Target, a cyanovirin-N domain-containing protein from Cladorrhinum samala: MKFTLATITLGLAALPEFASAAGNFLASCKDIYWINPNFLVATCKKKDGTWMKTRQDMNLCIGLIGDWILYAEDEGHAFYDLPWGVGGAELEGAVITTYGDLDRSSMSKLDLNTMVENRDGYMWCMGHRSAPYSGK

Starting binder, an 89-residue minibinder: QRETLRIIKEITARLKDIVKRNGDDHERVADEIEDIIDDYGDLDDDIRDILEDERDDLRGSGDSVPEIRRRMVPRLAQLFLRRLAAAAQ

Predicted structure:
Amino acid sequence: MKFTLATITLGLAALPEFASAAGNFLASCKDIYWINPNFLVATCKKKDGTWMKTRQDMNLCIGLIGDWILYAEDEGHAFYDLPWGVGGAELEGAVITTYGDLDRSSMSKLDLNTMVENRDGYMWCMGHRSAPYSGK
Amino acid sequence: QRETLRIIKEITARLKDIVKRNGDDHERVADEIEDIIDDYGDLDDDIRDILEDERDDLRGSGDSVPEIRRRMVPRLAQLFLRRLAAAAQ
């Protein structure tokens, strides 16, 4: 009995709750980056056409199961208990990849574009509004 | 149901600890998985099936404990997420 590299793609789109966690912030946000351990930063377009830099505490929107598997969950607090898993984590674009092993053979992906929405310059996820941000 | 979700989270945390403490000691890990099955008397059938399959693989096949963990935890997580989605309906 052989087990090959396990890749888990359990994006929000696979859950009925994705309708309540509306997304698509990439359509009107740019310059996306992460501040460890838990902050998502983006510059988002307001209704008046101007741009606002904003920061979201993703502990309010992301839970953790199985030590490395991130998923959308209201007040999930994923980043208090396991900031980035055993094999670490990466953000590329709006996709977080997390690894369950040092050799990176166990992998999970969470696409934030399925769960983060721009409303008038603020990032929203799971009913929580981001805050204006002036840092680098 | 909320109890099932709690149980899956507890089991995945115990599995992390079991593998960390025992390394590739197949019999020790299989015995501790058996303890999980026993501790939760009325386990959901899907949870029980996953745990029994992987316990048996440890005792019968020679698959390494890391390979078993890499298979077992995602199965439990997928089940968790399906149950979570169903509960939100």

The site lay on target strands carrying I65, W68, I69 and Y71, a largely nonpolar surface bordered by loops that included the acidic D67, D101 and D103. Nothing was tested at the bench: all structures and effects on binding here were model predictions.

The binder met this surface with two helices. From helix 1, K9 rested on the target's I65 and K16 on D67. From helix 4, R69 paired with D67, R70 reached S105 and S106, and V73, P74, A77, F80, L81 and L84 lay along the strands. Each candidate was built from the best design so far, the incumbent, and compared with it. Swaps always name binder residues.

The first candidate was T12L/D57S. T12, in helix 1, only grazed the target's I65 and G66, and D57, in helix 3, made no lasting contact. The swaps were predicted to enhance engagement, and both were kept. L12 settled against I65 and G66 in a shifted pose, while S57 stayed clear of the target. A larger nonpolar side chain plausibly covered I65 better, though neither swap was tried alone.

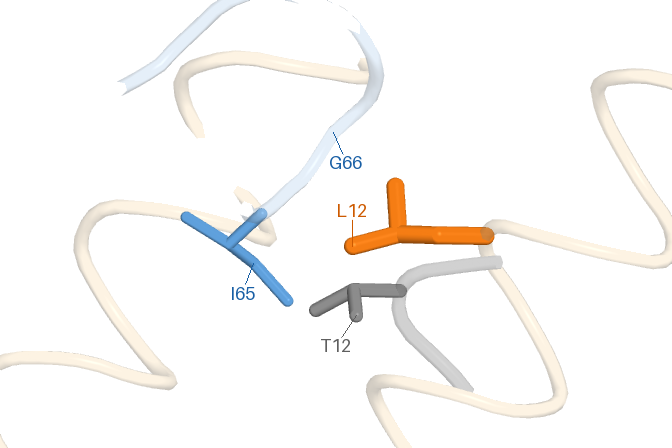
T12L beside the target's I65 and G66, with the old side chain gray, the new one orange and target residues blue. Only one of the repeated predictions is pictured each time, with dashes for its possible hydrogen bonds; the discussion ignores those that don't recur across predictions.

Next came R69Y/L79V, both in helix 4. R69 formed a salt bridge with the target's D67, and L79 had no regular partner. This variant was modelled as a stronger binder and became the incumbent. Y69 lay against the target's W68 and L102, while V79 remained out of contact. As the pose moved, the binder's K16 gained a salt bridge to D101, K20 reached L102, and R70 paired with D103. An aromatic ring spanning strand and loop may have drawn that loop into the interface, more than repaying the lost charge pair.

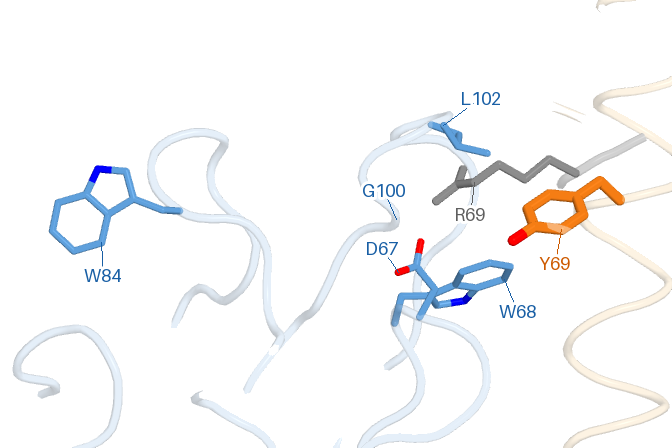
R69Y with the target's D67, W68, W84, G100 and L102.

In K16T/V73Y, the outgoing lysine bridged the target's D67 and D101 and touched L102, while the valine sat on G66 and W68. The predicted outlook for binding was strongly negative. No reliable pose emerged, so there were no new contacts to read. Threonine could not supply the charge pairs, and tyrosine may have been too bulky for the valine's place.

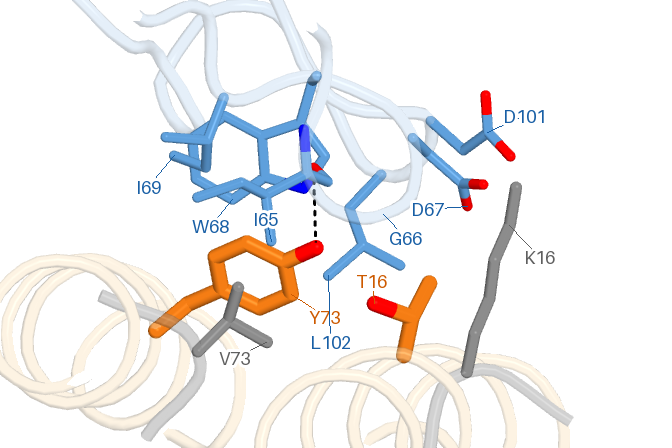
V73Y and K16T near the target's G66, D67, W68, D101 and L102.

F80L changed a single helix 4 residue, whose ring lay on the target's I65 and Y71. The complex was predicted to form much less readily. L80 still reached I65 but lost Y71. Leucine is also hydrophobic, so the position seemed to need something more specific, probably the reach and flat face of a ring against Y71.

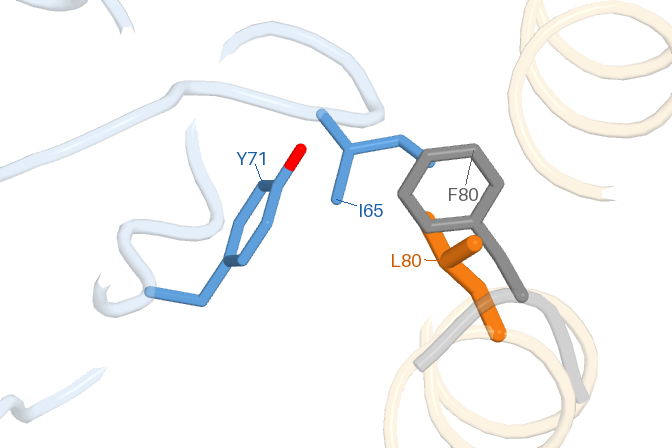
F80L with the target's I65 and Y71.

The candidate K20R/L81V altered a lysine resting on the target's L102 and a leucine resting on Y71. Its computed interface was worse than the incumbent's. V81 held Y71 and added the target's L10, but R20 found no stable partner. In the shifted pose, the binder also lost the K16 bridge to D101, the R70 bridge to D103 and the Y69 contact with L102. That loosened hold on the loop probably explained the decline, whichever swap caused it.

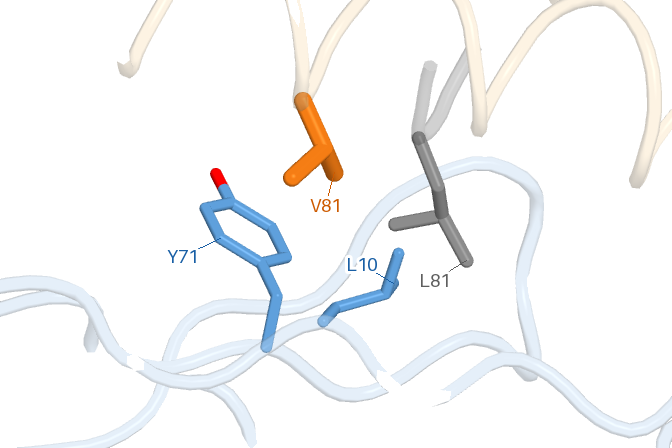
L81V with the target's L10 and Y71.

K16R/Y69Q replaced the lysine between the target's D67 and D101 and the tyrosine on W68 and L102. Predicted affinity came out far behind. R16 kept the bridge to D67 but not to D101, Q69 made no lasting contact, and the binder's K20 slipped off L102. Keeping a positive charge at 16 was not enough in this pairing, perhaps because glutamine offered no broad nonpolar face to hold the loop nearby.

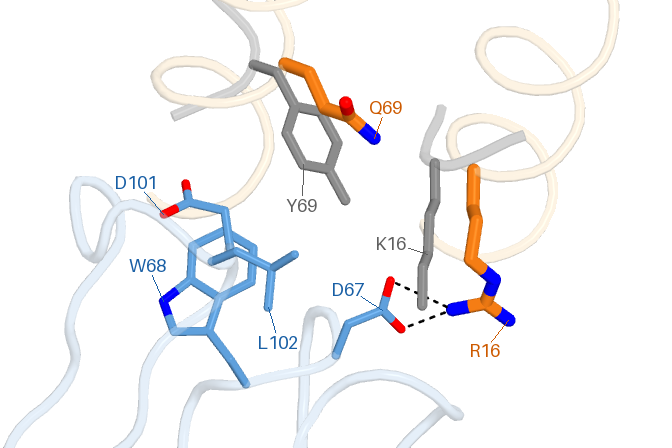
K16R and Y69Q with the target's D67, W68, D101 and L102.

R70G/L84P acted on two parts of helix 4. R70 paired with the target's D103 and leaned on S105 and S106, while L84 covered Y71. Engagement was expected to be impaired. G70 merely brushed W68 and S106, P84 lost the target, and the pose moved enough to break the binder's K16 bridge to D101. Besides removing contacts, glycine and proline both tend to destabilize a helix, which may have added to the cost.

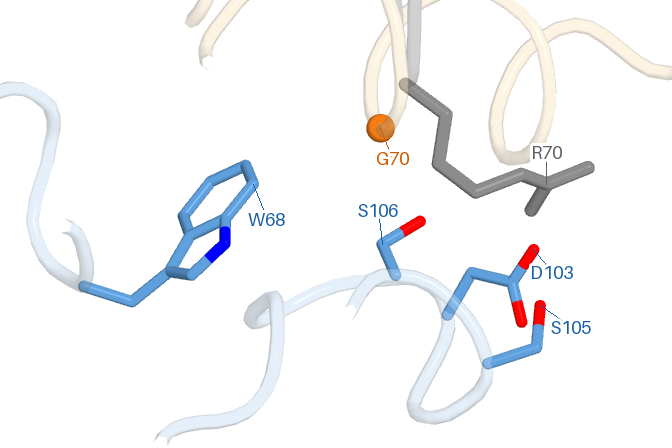
R70G with the target's W68, D103, S105 and S106.

Four helix 4 swaps came together in P66V/R70H/A77V/F80L. P66 skimmed the target's D103, R70 formed a salt bridge with it, A77 sat on I65, and F80 spanned I65 and Y71. The variant was predicted to be a much weaker binder, and could not be placed on the target with confidence. F80L had been very costly alone and might have sufficed here, although a mostly neutral histidine would also have been a poor partner for D103.

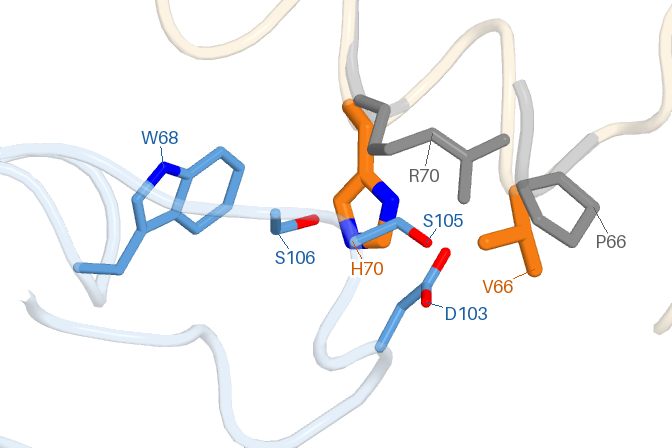
R70H and P66V, laid onto the earlier design's pose, near the target's W68, D103, S105 and S106.

Y69E/P74K put charges in place of the tyrosine on the target's W68 and L102 and the proline on W68 and I69. The computed outlook was sharply negative. E69 had no steady partner, and K74 only grazed W68, I69 and M107. The binder shifted, its R70 trading D103 for D101 and its K16 losing D101. Both charges probably suited this nonpolar patch poorly, and nearby aspartates may have repelled the glutamate.

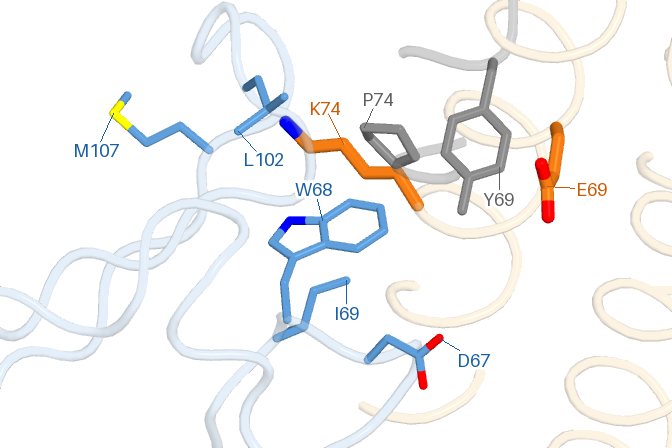
P74K and Y69E with the target's D67, W68, I69, L102 and M107.

P66L replaced a helix 4 proline that lay just within reach of the target's D103. The modelled complex formed more readily, making this the new incumbent. L66 made only glancing contact with L102 and D103, but the binder's V19 now rested on L102. The leucine's own contacts hardly explained the gain; it may have steadied the helix or helped both helices settle around the loop.

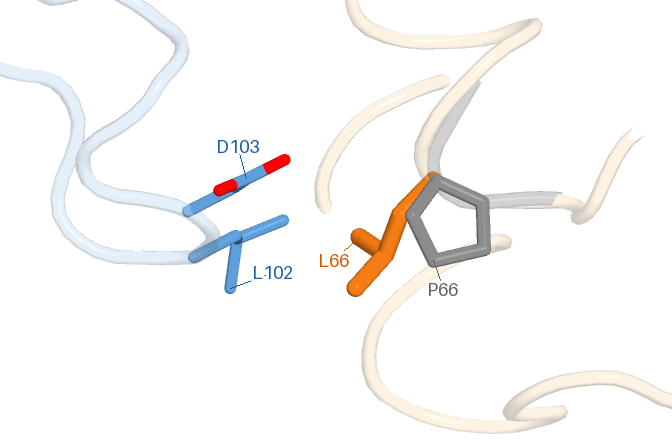
P66L, with the old binder laid onto the new pose, beside the target's L102 and D103.

K20R then returned by itself, changing the helix 1 lysine that lay on the target's L102. The predicted interface was about as good as the incumbent's, and the swap was not adopted. R20 rested on L102 too, suggesting that either long side chain could serve. This cast suspicion on L81V in the earlier pair, though the incumbent had changed since then.

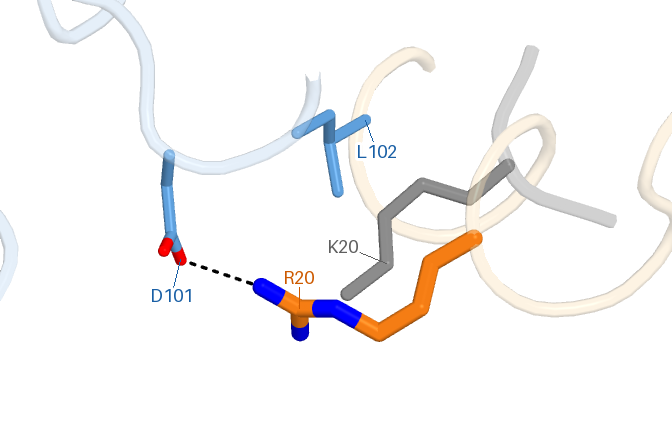
K20R with the target's D101 and L102.

In K9M/V73I/Q78W/A85Q, K9 had touched the target's I65 and V73 had covered G66 and W68, while Q78 and A85 had no regular contacts. Expected affinity fell far behind. The pose shifted, with M9 still on I65, I73 on W68 but off G66, and W78 and Q85 without lasting partners. Isoleucine may have crowded a snug spot, but such small contact changes did not account for so large a drop.

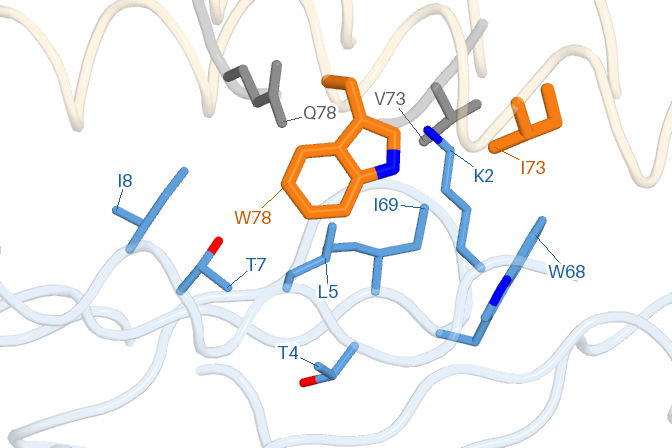
V73I and Q78W with the target's W68, I69 and N-terminal residues including T4, L5 and I8.

Y69I/F80L exchanged two rings for aliphatic side chains, one over the target's W68 and L102, the other over I65 and Y71. Engagement was predicted to be severely impaired, and no dependable pose was found. Since F80L was already damaging alone, this candidate said little about isoleucine at 69.

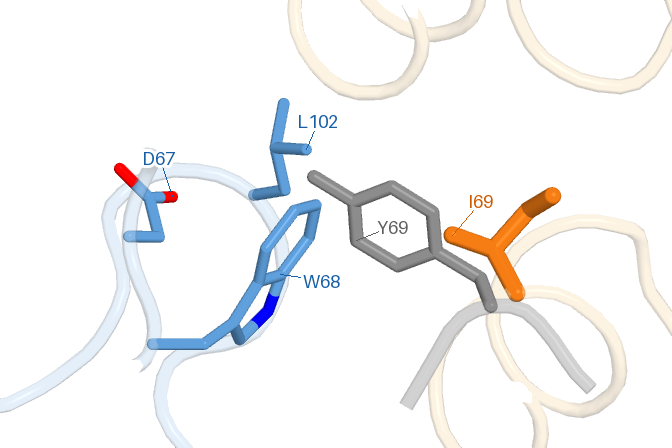
Y69I with the target's D67, W68 and L102.

L12K/Y69L/V73I/L84M changed four contact residues: L12 on the target's I65, Y69 on W68 and L102, V73 on G66 and W68, and L84 on Y71. The variant was modelled as a far weaker binder, again without a trustworthy pose. No single swap could be blamed, but the result fitted a pattern: every candidate that gave up Y69 or enlarged V73 had fared very badly.

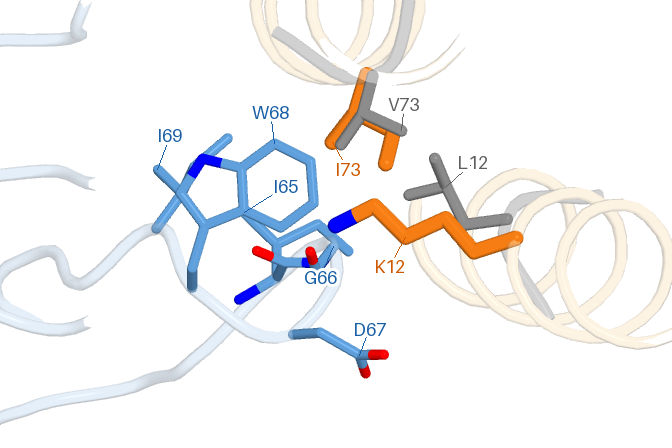
V73I and L12K, laid onto the earlier design's pose, near the target's I65, G66, D67, W68 and I69.

Another set of four was L12T/K20R/P74L/L84R. L12 rested on the target's I65, K20 on L102, P74 on W68 and I69, and L84 on Y71. The predicted outlook was positive, and all four were carried forward. R84 stayed against Y71 and added a hydrogen bond to the backbone of the target's A72. L74 lay on I69, R20 on L102, and the restored T12 only brushed I65 and G66. In the shifted pose, the binder's L5 reached I65 as its K9 and F80 left it. The new hydrogen bond and the removal of a proline from within the helix were plausible contributors, though neither was isolated. Leucine at 12 was evidently dispensable in this setting.

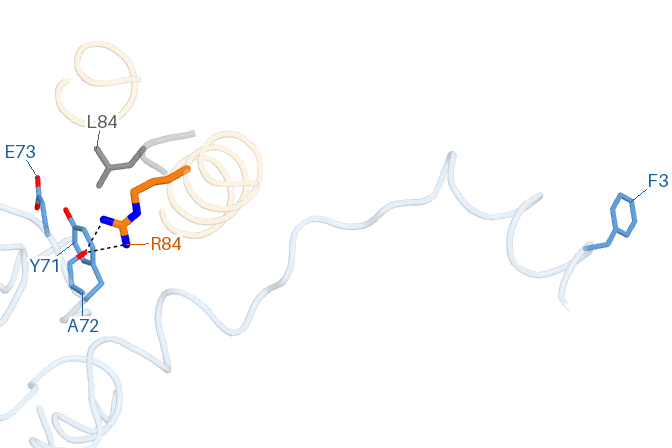
L84R with the target's F3, Y71, A72 and E73.

K9Y/F80Y introduced two tyrosines. K9 now only skimmed the target's L64, Y71 and G76, while F80 lay on Y71. The complex was expected to form far less readily. Yet Y80 touched I65 and Y71 and hydrogen-bonded to Y71 and E73, while Y9 grazed the target's L64 and D81. Elsewhere the binder's L5 lost I65 and its R70 lost S105. The contacts explained the size of the drop poorly; burying a hydroxyl may have cost more than its bonds returned, or Y9 may have displaced L5.

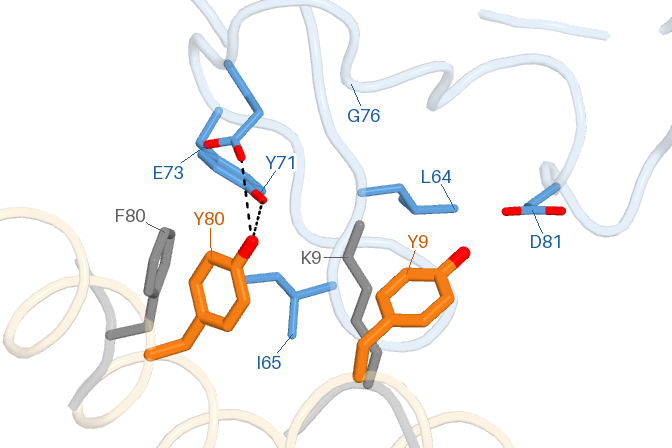
F80Y and K9Y with the target's L64, I65, Y71, E73, G76 and D81.

T12S/L66F changed a threonine at the fringe of the target's I65 and G66 and a leucine that by now rested on D103. The computed interface was worse. S12 kept the same light contacts, while F66 lay on L102 instead of D103. The ring may have fitted the loop less well, or serine may have weakened helix 1; the contacts did not decide between these.

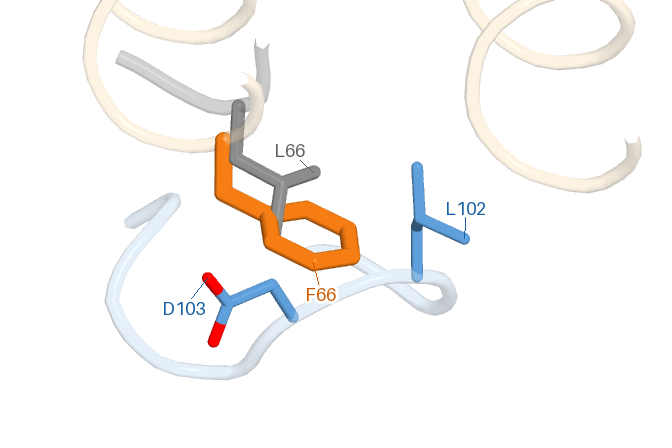
L66F with the target's L102 and D103.

In K16N/Q89M, the lysine bridged the target's D67 and D101 and touched L102, while the terminal glutamine had no steady contact. Predicted affinity came out behind. N16 hydrogen-bonded to D101 and still touched L102, but both salt bridges were gone, and M89 remained unengaged. The likeliest reason was that a short, neutral amide could not replace a charge shared between two aspartates.

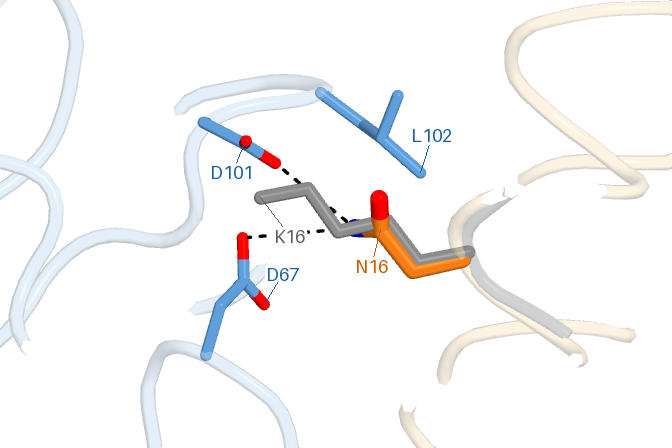
K16N with the target's D67, D101 and L102.

The best design overall was therefore the one produced by L12T/K20R/P74L/L84R. It differed from the start by K20R/D57S/P66L/R69Y/P74L/L79V/L84R and was predicted to bind far better, with a confidently modelled interface.

Final binder: QRETLRIIKEITARLKDIVRRNGDDHERVADEIEDIIDDYGDLDDDIRDILEDERDSLRGSGDSVLEIYRRMVLRLAQVFLRRRAAAAQ

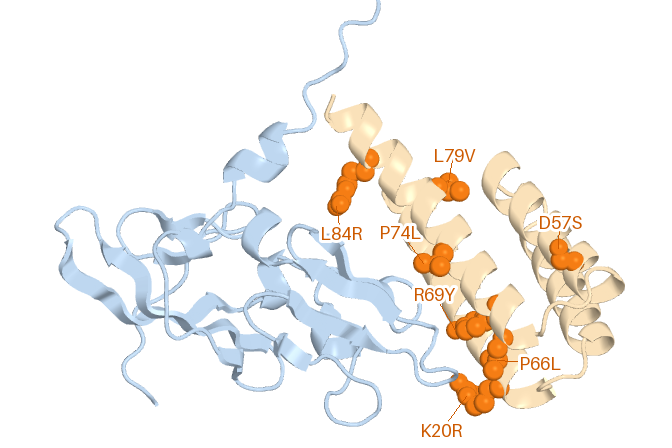
The whole final complex, with the target pale blue, the binder pale orange and side chains that differ from the start as orange spheres.

The predictions favored a binder that covered the target's nonpolar strands while holding its acidic loops. On the strands, that meant phenylalanine at binder position 80 and leucine at 81 against the target's Y71, compact V73 on W68, L74 on I69, and L5 and A77 on I65. Arginine at 84 suited the edge, where it could lie along Y71 and reach the backbone of A72. Toward the loops, the predictions favored tyrosine at 69 across the target's W68 and L102, lysine at 16 between D67 and D101, and arginine at 70 facing D103. Leucine at 66, valine at 19 and either lysine or arginine at 20 completed the cover around L102 and D103.

The clearest thing to avoid was leucine at 80, the only swap predicted to do great harm by itself. On the less certain evidence of combined swaps, the predictions also disfavored giving up Y69, replacing K16 or R70, enlarging V73, adding charge over W68 and I69, pairing tyrosines at 9 and 80, and introducing glycine or proline into helix 4.